Researcher: The target is an archaeal helix-turn-helix type 11 domain-containing protein, possibly just one domain of it, and the binder is a 94-residue minibinder.

Target: MENEVETLKNSIEELKSLLKAISLSKMGPFHQLNERIKKGFRSSEKATTAIIELRKGKDTKEIADKLDVGPRAVRDKLNRMNEIAGDFFDSPLTRGIPRKGHVLTEIGKFYAEYLLKNHPNEEKKQKLLSS

Starting binder: SKEQERLGKKAFGAQVIVFKLSDYEKKDKKEQLEFLKFVKKIAEENVKMLLALDKDEEKAKKALKKIIKLMKKSPNPYVKELMKEYLGISENDQ

This is the structural model for those sequences.
């Protein structure tokens, strides 16, 4: 009984690792979401950078300063991405928190991981994580 | 395609369910064993579904049907809650 439980737990953890790897790959649903986000913006680069900065724990003002835009522009980009994600996953990528701005949802955390793993331009933006 | 996007959404919903169920602790070790067998079977079908999304839409649909069938058979109310939240499926809309 105890050996069987541990064996099953290990198998499930291996399957979870595989599920995550596939879902974050170009074969997975986050690739499909990313294609919709790219279609929803003239240039999605600042919007996806904002997602990566939220993963680092930055607030809206810090993100706006980094992107050289106003805080409203950051909020507008996040809200537009949230509409696209809502249509696709029935969940936003971020949620607003009073006086703090936005934080990533669970789907938003996976999307941030997808961006870091699958886009060379997003890898260059990852240096923001080291500053 | 729209159908591929719908299946992608369902595949991720099922993935979230697998992750949440894997963290769900059962106190009775016999119940835990049967529950983990159920979670493993769902995870295996979810892998099949994800691998088929871009190359065999009918295989992905078949895997999704198996996942839903397995979850509907579960007597666990937490499984029913997760189906509603992440797959948009309700057993009772009364």
């Amino acid at each position: 009984m105890e050996n069987e439980v541990e064996t099953l737990k290990n198998s499930i953890e291996e399957l979870k690792s595989l599920l995550k790897a596939i879902s974050l790959s170009k074969m997975g649903p986050f690739h499909q979401l990313n294609e919709r986000i790219k279609k929803g913006f003239r240039s999605s680069e600042k919007a996806t950078t904002a997602i990566i900065e939220l993963r680092k724990g930055k607030d809206t003002k810090e993100i706006a300063d980094k992107l050289d835009v106003g805080p409203r522009a950051v909020r507008d980009k996040l809200n537009r991405m949230n509409e696209i994600a809502g249509d696709f996953f029935d969940s936003p990528l971020t949620r607003g928190i009073p006086r703090k701005g936005h934080v990533l949802t669970e789907i938003g955390k996976f999307y941030a991981e997808y961006l870091l793993k699958n886009h060379p331009n997003e890898e260059k933006k990852q240096k923001l994580l080291s500053s | 395609s729209k159908e591929q996007e719908r299946l992608g959404k369902k595949a991720f919903g099922a993935q979230v369910i697998v992750f949440k169920l894997s963290d769900y602790e059962k106190k009775d070790k016999k119940e835990q064993l049967e529950f983990l067998k159920f979670v493993k079977k769902i995870a295996e079908e979810n892998v099949k579904m994800l691998l088929a999304l871009d190359k065999d839409e009918e295989k992905a649909k078949k895997a999704l049907k198996k996942i839903i069938k397995l979850m509907k058979k579960s007597p666990n109310p937490y499984v029913k809650e997760l189906m509603k939240e992440y797959l948009g499926i309700s057993e009772n809309d009364q």

What is the site like?

Modeller: A target helix presents hydrophobic L8, I12, L15, L19 and I22, near a patch formed by F30, F88, F89, I107 and F110. The binder's first two helices cover this surface. All structures and binding effects here are computed predictions, not measurements.

Researcher: The first round makes binder edits G8V, K9Q and E44Q. On the target, G8 grazes P29, K9 contacts F88 and F89 and salt-bridges D90, and E44 touches L15. What happens?

Modeller: Predicted binding is essentially unchanged, so the starting design stays. V8 reaches target F88 and Q44 keeps L15, but Q9 retains only F89. Gains and losses may cancel.

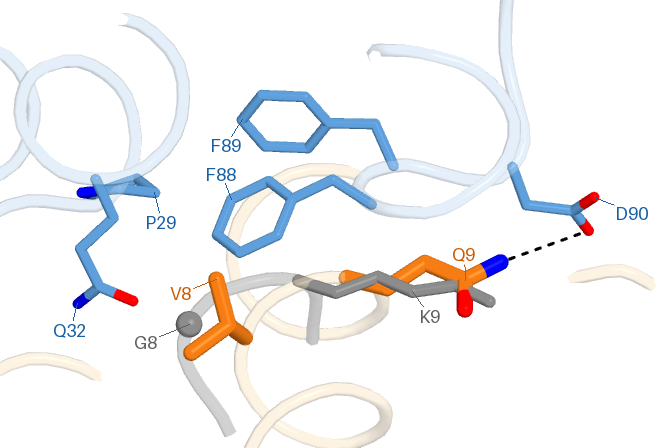
K9Q and G8V near target F88, F89 and D90, with old side chains gray, new ones orange and target residues blue. The close-ups each come from a single predicted structure, whose polar contacts are dashed; a bond that most other predictions lack is treated as absent in the text.

Researcher: What about V16I and M71L? Neither original residue steadily touches the target.

Modeller: The pair is predicted to improve binding and is carried forward. I16 reaches target F110, while L71, in the third helix, makes no steady contact. Isoleucine's extra carbon plausibly fills a hydrophobic gap, though the edits aren't separated.

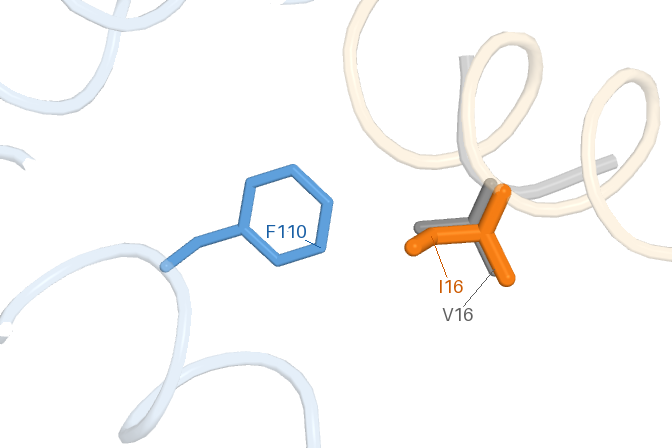
V16I beside target F110.

Researcher: Next come G8Q and L50Y. G8 skims target P29, and L50 rests on L19 and I22.

Modeller: The modelled interface improves, making this the best design so far. Q8 hydrogen-bonds to the target's M27 backbone and lies against G28 and P29, while Y50 keeps leucine's partners. Either the new bond or the broader ring could help.

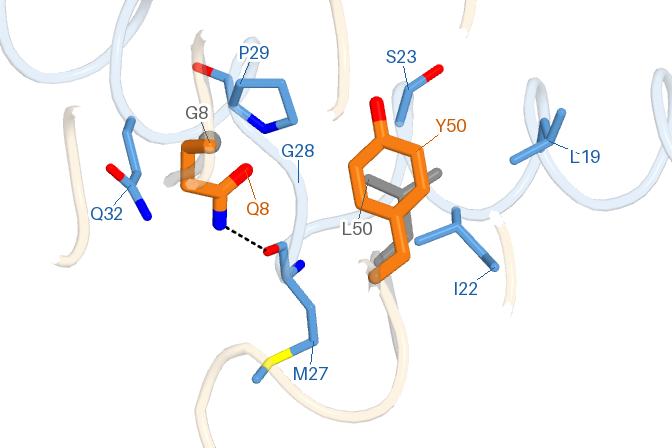
L50Y and G8Q with target L19, I22, M27 and P29.

Researcher: And K30V with K40M? K30 brushes target M1, and K40 lies against S11 and I12.

Modeller: These are predicted to be harmless, without gain, and aren't kept. V30 has no steady partner. M40 adds target L15, but binder E44 loses it and K37 loses target L8, perhaps evening things out.

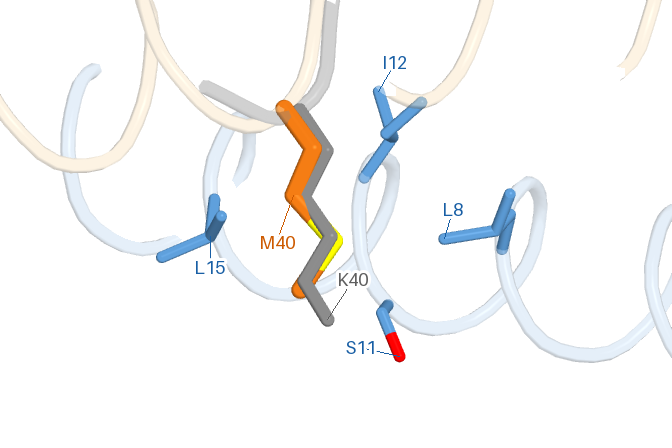
K40M with target S11, I12 and L15.

Researcher: Now Q15D and N46V. Both original residues touch target L19, and Q15 also hydrogen-bonds to S23.

Modeller: This is a far poorer predicted binder, and it is dropped. The pose changes, leaving D15 without steady contact and V46 on target L18 and I22. Short, charged aspartate probably suits this hydrophobic neighbourhood badly, though N46V may contribute.

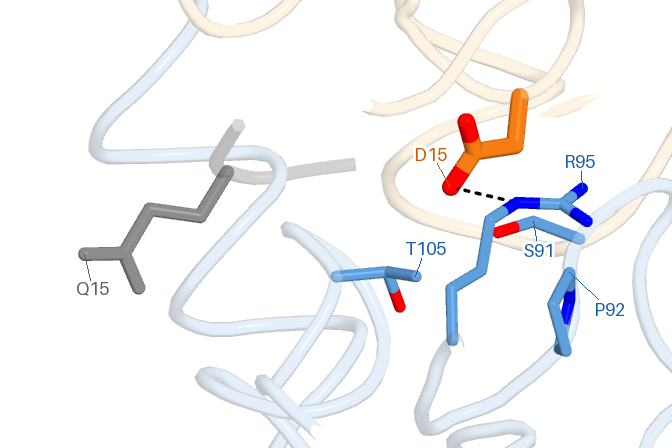
Q15D with target S91, P92, R95 and T105, the earlier binder overlaid on this round's pose.

Researcher: How about F12H and Q15L? F12 sits among target S23, P29, F30, F89, I107 and F110, while Q15 meets L19 and S23.

Modeller: They are predicted to impair binding and are discarded. H12 has no steady contact, and L15 keeps target L19 but cannot hydrogen-bond to S23. Histidine may be too polar for this patch.

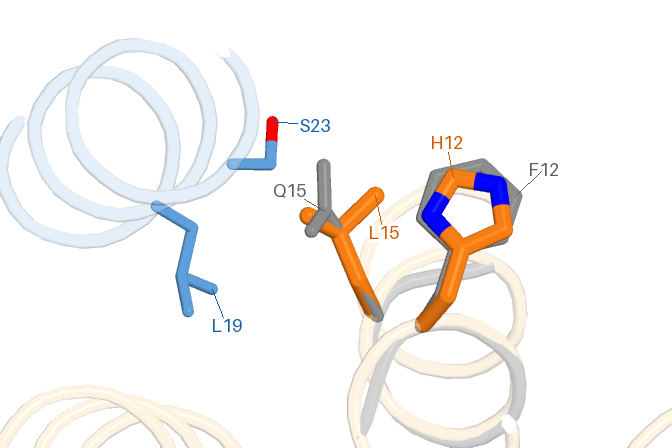
F12H and Q15L with target L19 and S23, the earlier binder overlaid on this round's pose.

Researcher: Then E5R, F12L and K40Q. E5 salt-bridges target R36 and touches F88, F12 occupies the aromatic patch, and K40 contacts S11 and I12.

Modeller: Together they are predicted to be helpful, and all are kept. R5 holds target F88 without the salt bridge. L12 contacts F30, F89 and I107, while Q40 touches L8 and I12 and hydrogen-bonds to S11. Binder Q15 gains target F110, and I16 gains E106 and I107, so the smaller leucine may let its neighbours settle closer.

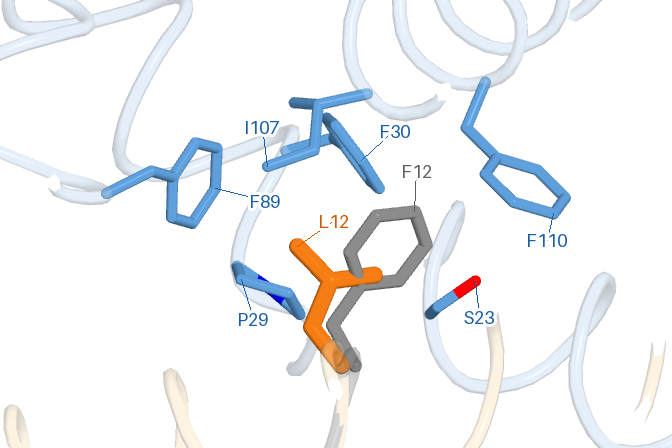
F12L among target F30, F89, I107 and F110.

Researcher: What do K9E and Q15N do? K9 pairs with target D90, and Q15 meets L19, F110 and S23.

Modeller: The modelled interface deteriorates sharply, so neither stays. E9 touches target F89 but puts negative charge near D90, and the shorter N15 keeps only L19. The first round tolerated losing that salt bridge, which suggests repulsion, lost reach at position 15, or both.

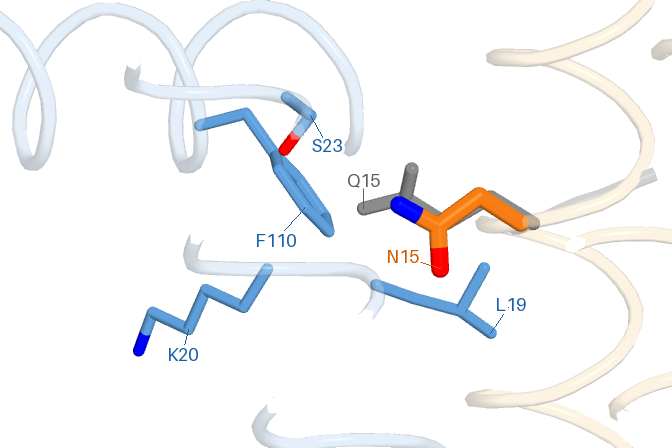
Q15N with target L19, S23 and F110.

Researcher: Consider I16Y, Q40M and A43Y. I16 contacts target E106, I107 and F110; Q40 meets L8, S11 and I12; A43 touches L15.

Modeller: Predicted binding is greatly impaired, and the set is rejected. Y16 adds hydrogen bonds to the target's E106 and I107 backbone, M40 covers S11, I12 and L15, and Y43 spreads from I12 to L19. Yet binder Q15, V18 and K20 lose contacts. The two rings may disturb the fit together.

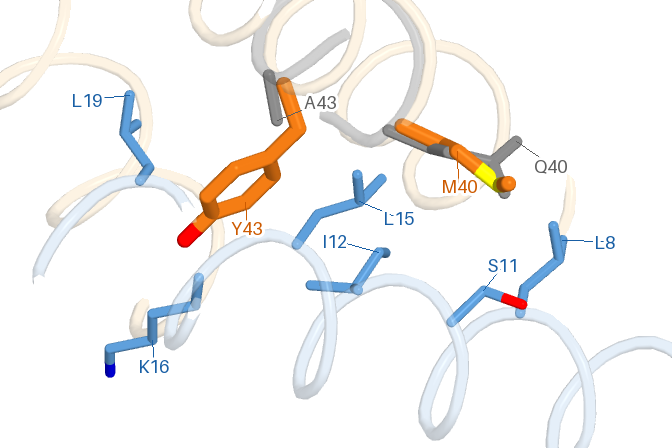
Q40M and A43Y along target I12, L15 and L19.

Researcher: And R5K, F19T and A43L? R5 rests on target F88, F19 on K16, K20 and F110, and A43 on L15.

Modeller: The result is a much poorer predicted binder, also set aside. K5 only grazes target D87, and T19 has no steady contact, though L43 adds I12 and K16. Losing the broad phenylalanine surface is a plausible cause, but it isn't isolated.

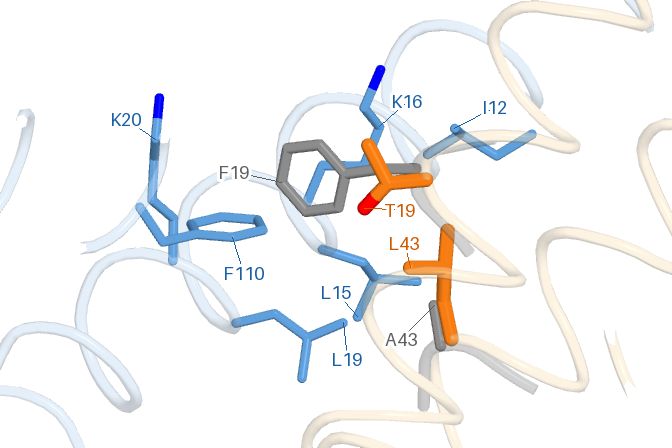
A43L and F19T with target L15, K16, K20 and F110.

Researcher: Next are L33F and Q40L. L33 lies on target E4, V5 and L8, and Q40 touches L8 and I12 and bonds to S11.

Modeller: Predicted binding hardly moves, and the best design so far stands. F33 adds target M1, while L40 touches S11 and I12 without the hydrogen bond. That bond appears dispensable here.

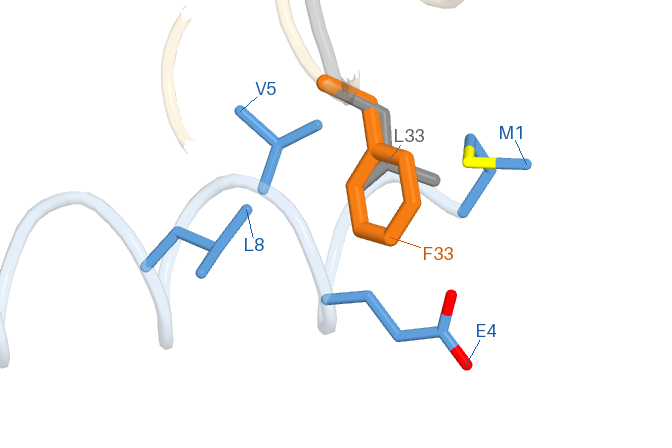
L33F with target M1, E4, V5 and L8.

Researcher: What about L33I, at that same spot, with A43F, where alanine touches target L15?

Modeller: The pair is predicted to be neutral and isn't adopted. I33 loses target L8, while F43 spans I12, L15, K16 and L19. Position 43 can apparently accommodate a ring, so bulk alone doesn't explain the tyrosine round.

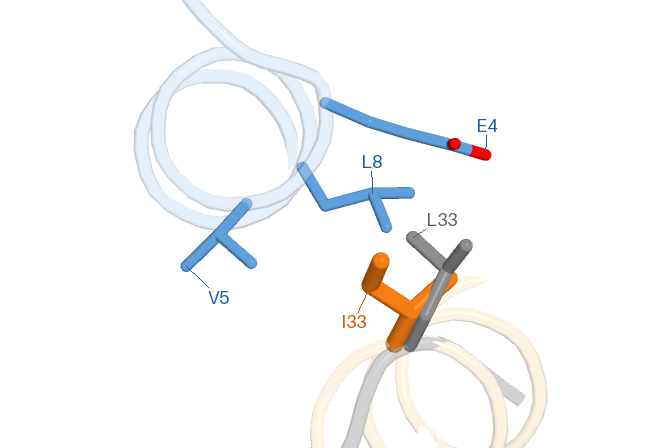
L33I with target E4, V5 and L8.

Researcher: Now L36Y and E44P. L36 contacts target V5, L8, K9 and I12, and E44 touches L15.

Modeller: The modelled interface is about as good, so nothing is carried forward. Both new residues keep their predecessors' partners, tyrosine presumably supplying similar nonpolar surface. Proline usually strains a helix, and the contacts don't explain its tolerance.

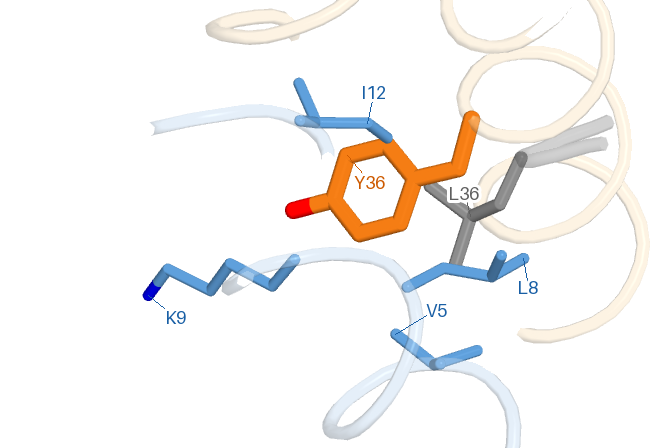
L36Y with target V5, L8, K9 and I12.

Researcher: And K20P, K26G and Q40K? Binder K20 salt-bridges target E106, loop residue K26 has no steady partner, and Q40 meets L8, S11 and I12.

Modeller: These are predicted to be harmful and are dropped. P20 and G26 make no steady contact, and K40 keeps glutamine's partners without the hydrogen bond. Proline removes the salt bridge and may distort the first helix.

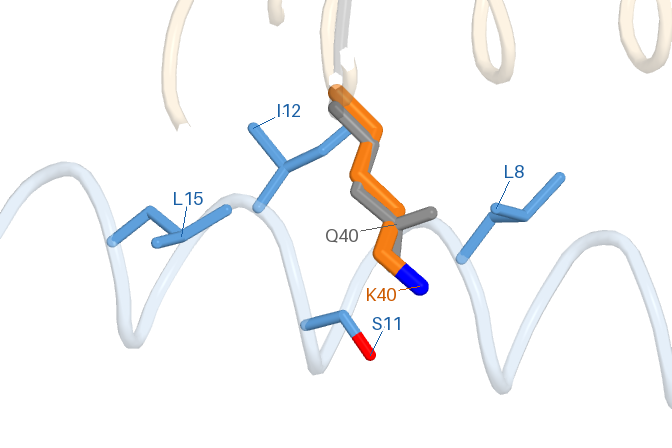
Q40K with target L8, S11, I12 and L15.

Researcher: How do Q40L and A43W fare? Again, Q40 meets target L8, S11 and I12, and A43 touches L15.

Modeller: The modelled interface deteriorates, so they aren't kept. W43 hydrogen-bonds to the target's L15 backbone and contacts L18 and L19, but L40 only skims L15, and binder L36, K37 and V39 lose contacts. Since Q40L was tolerated alongside L33F, tryptophan may be wedging the helices apart.

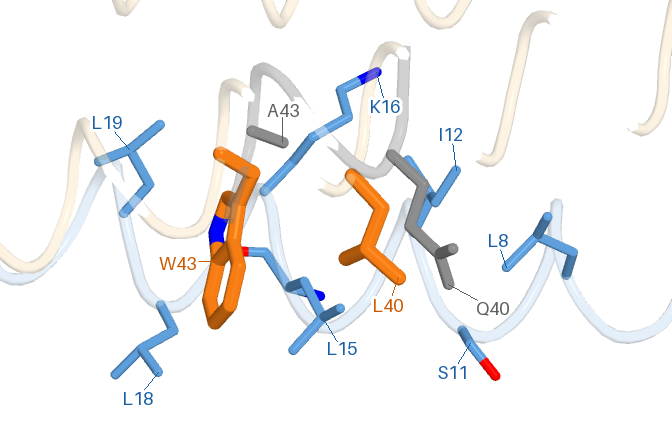
A43W and Q40L with target I12, L15, L18 and L19.

Researcher: Then F19W and L36K. F19 covers target K16, K20 and F110, and L36 lies on V5, L8, K9 and I12.

Modeller: They are predicted to impair binding severely and are rejected. No reliable binding arrangement emerges, so contacts can't explain it. Lysine may bring charge onto a hydrophobic surface, or tryptophan may not fit.

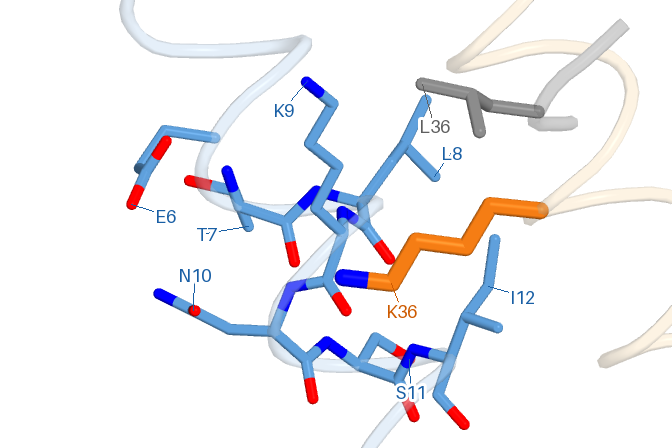
L36K near target L8, K9 and I12, the variant overlaid on the earlier design's pose.

Researcher: Which design is best overall?

Modeller: The seventh round's, carrying E5R, G8Q, F12L, V16I, K40Q, L50Y and M71L. It is a far better predicted binder than the start, with a confidently modelled interface.

Final binder: SKEQRRLQKKALGAQIIVFKLSDYEKKDKKEQLEFLKFVQKIAEENVKMYLALDKDEEKAKKALKKIIKLLKKSPNPYVKELMKEYLGISENDQ

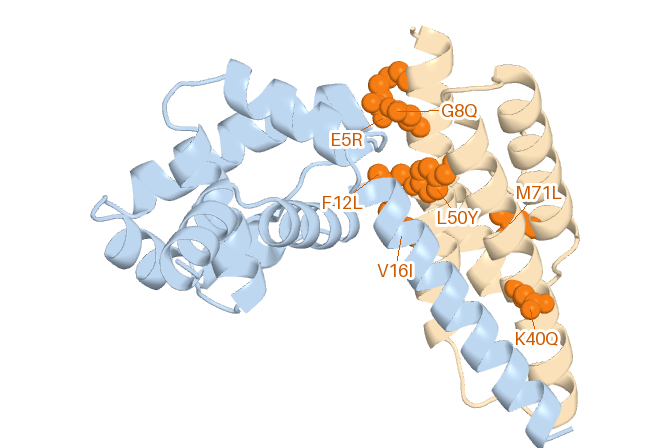
The final complex, target pale blue and binder pale orange, with side chains that differ from the start as orange spheres.

Researcher: What does this target want from a binder?

Modeller: The predictions favor hydrophobic coverage with well-placed polar partners. On the binder's first helix, that means aliphatic L12 and I16 against the target's aromatic patch, F19 across target K16, K20 and F110, and Q15 reaching target S23. Binder lysines 9 and 20 complement target D90 and E106.

On the second helix, they favor nonpolar surface at 33, 36, 47 and 50 along the target's hydrophobic stripe. Position 40 is fairly permissive, and alanine suffices at 43. They disfavor replacing Q15 or F19, histidine at 12, negative charge at 9, proline at 20, lysine at 36 and tryptophan at 43, although each warning comes from combined edits. Extra contacts at one position often bring no predicted gain when neighbours lose theirs.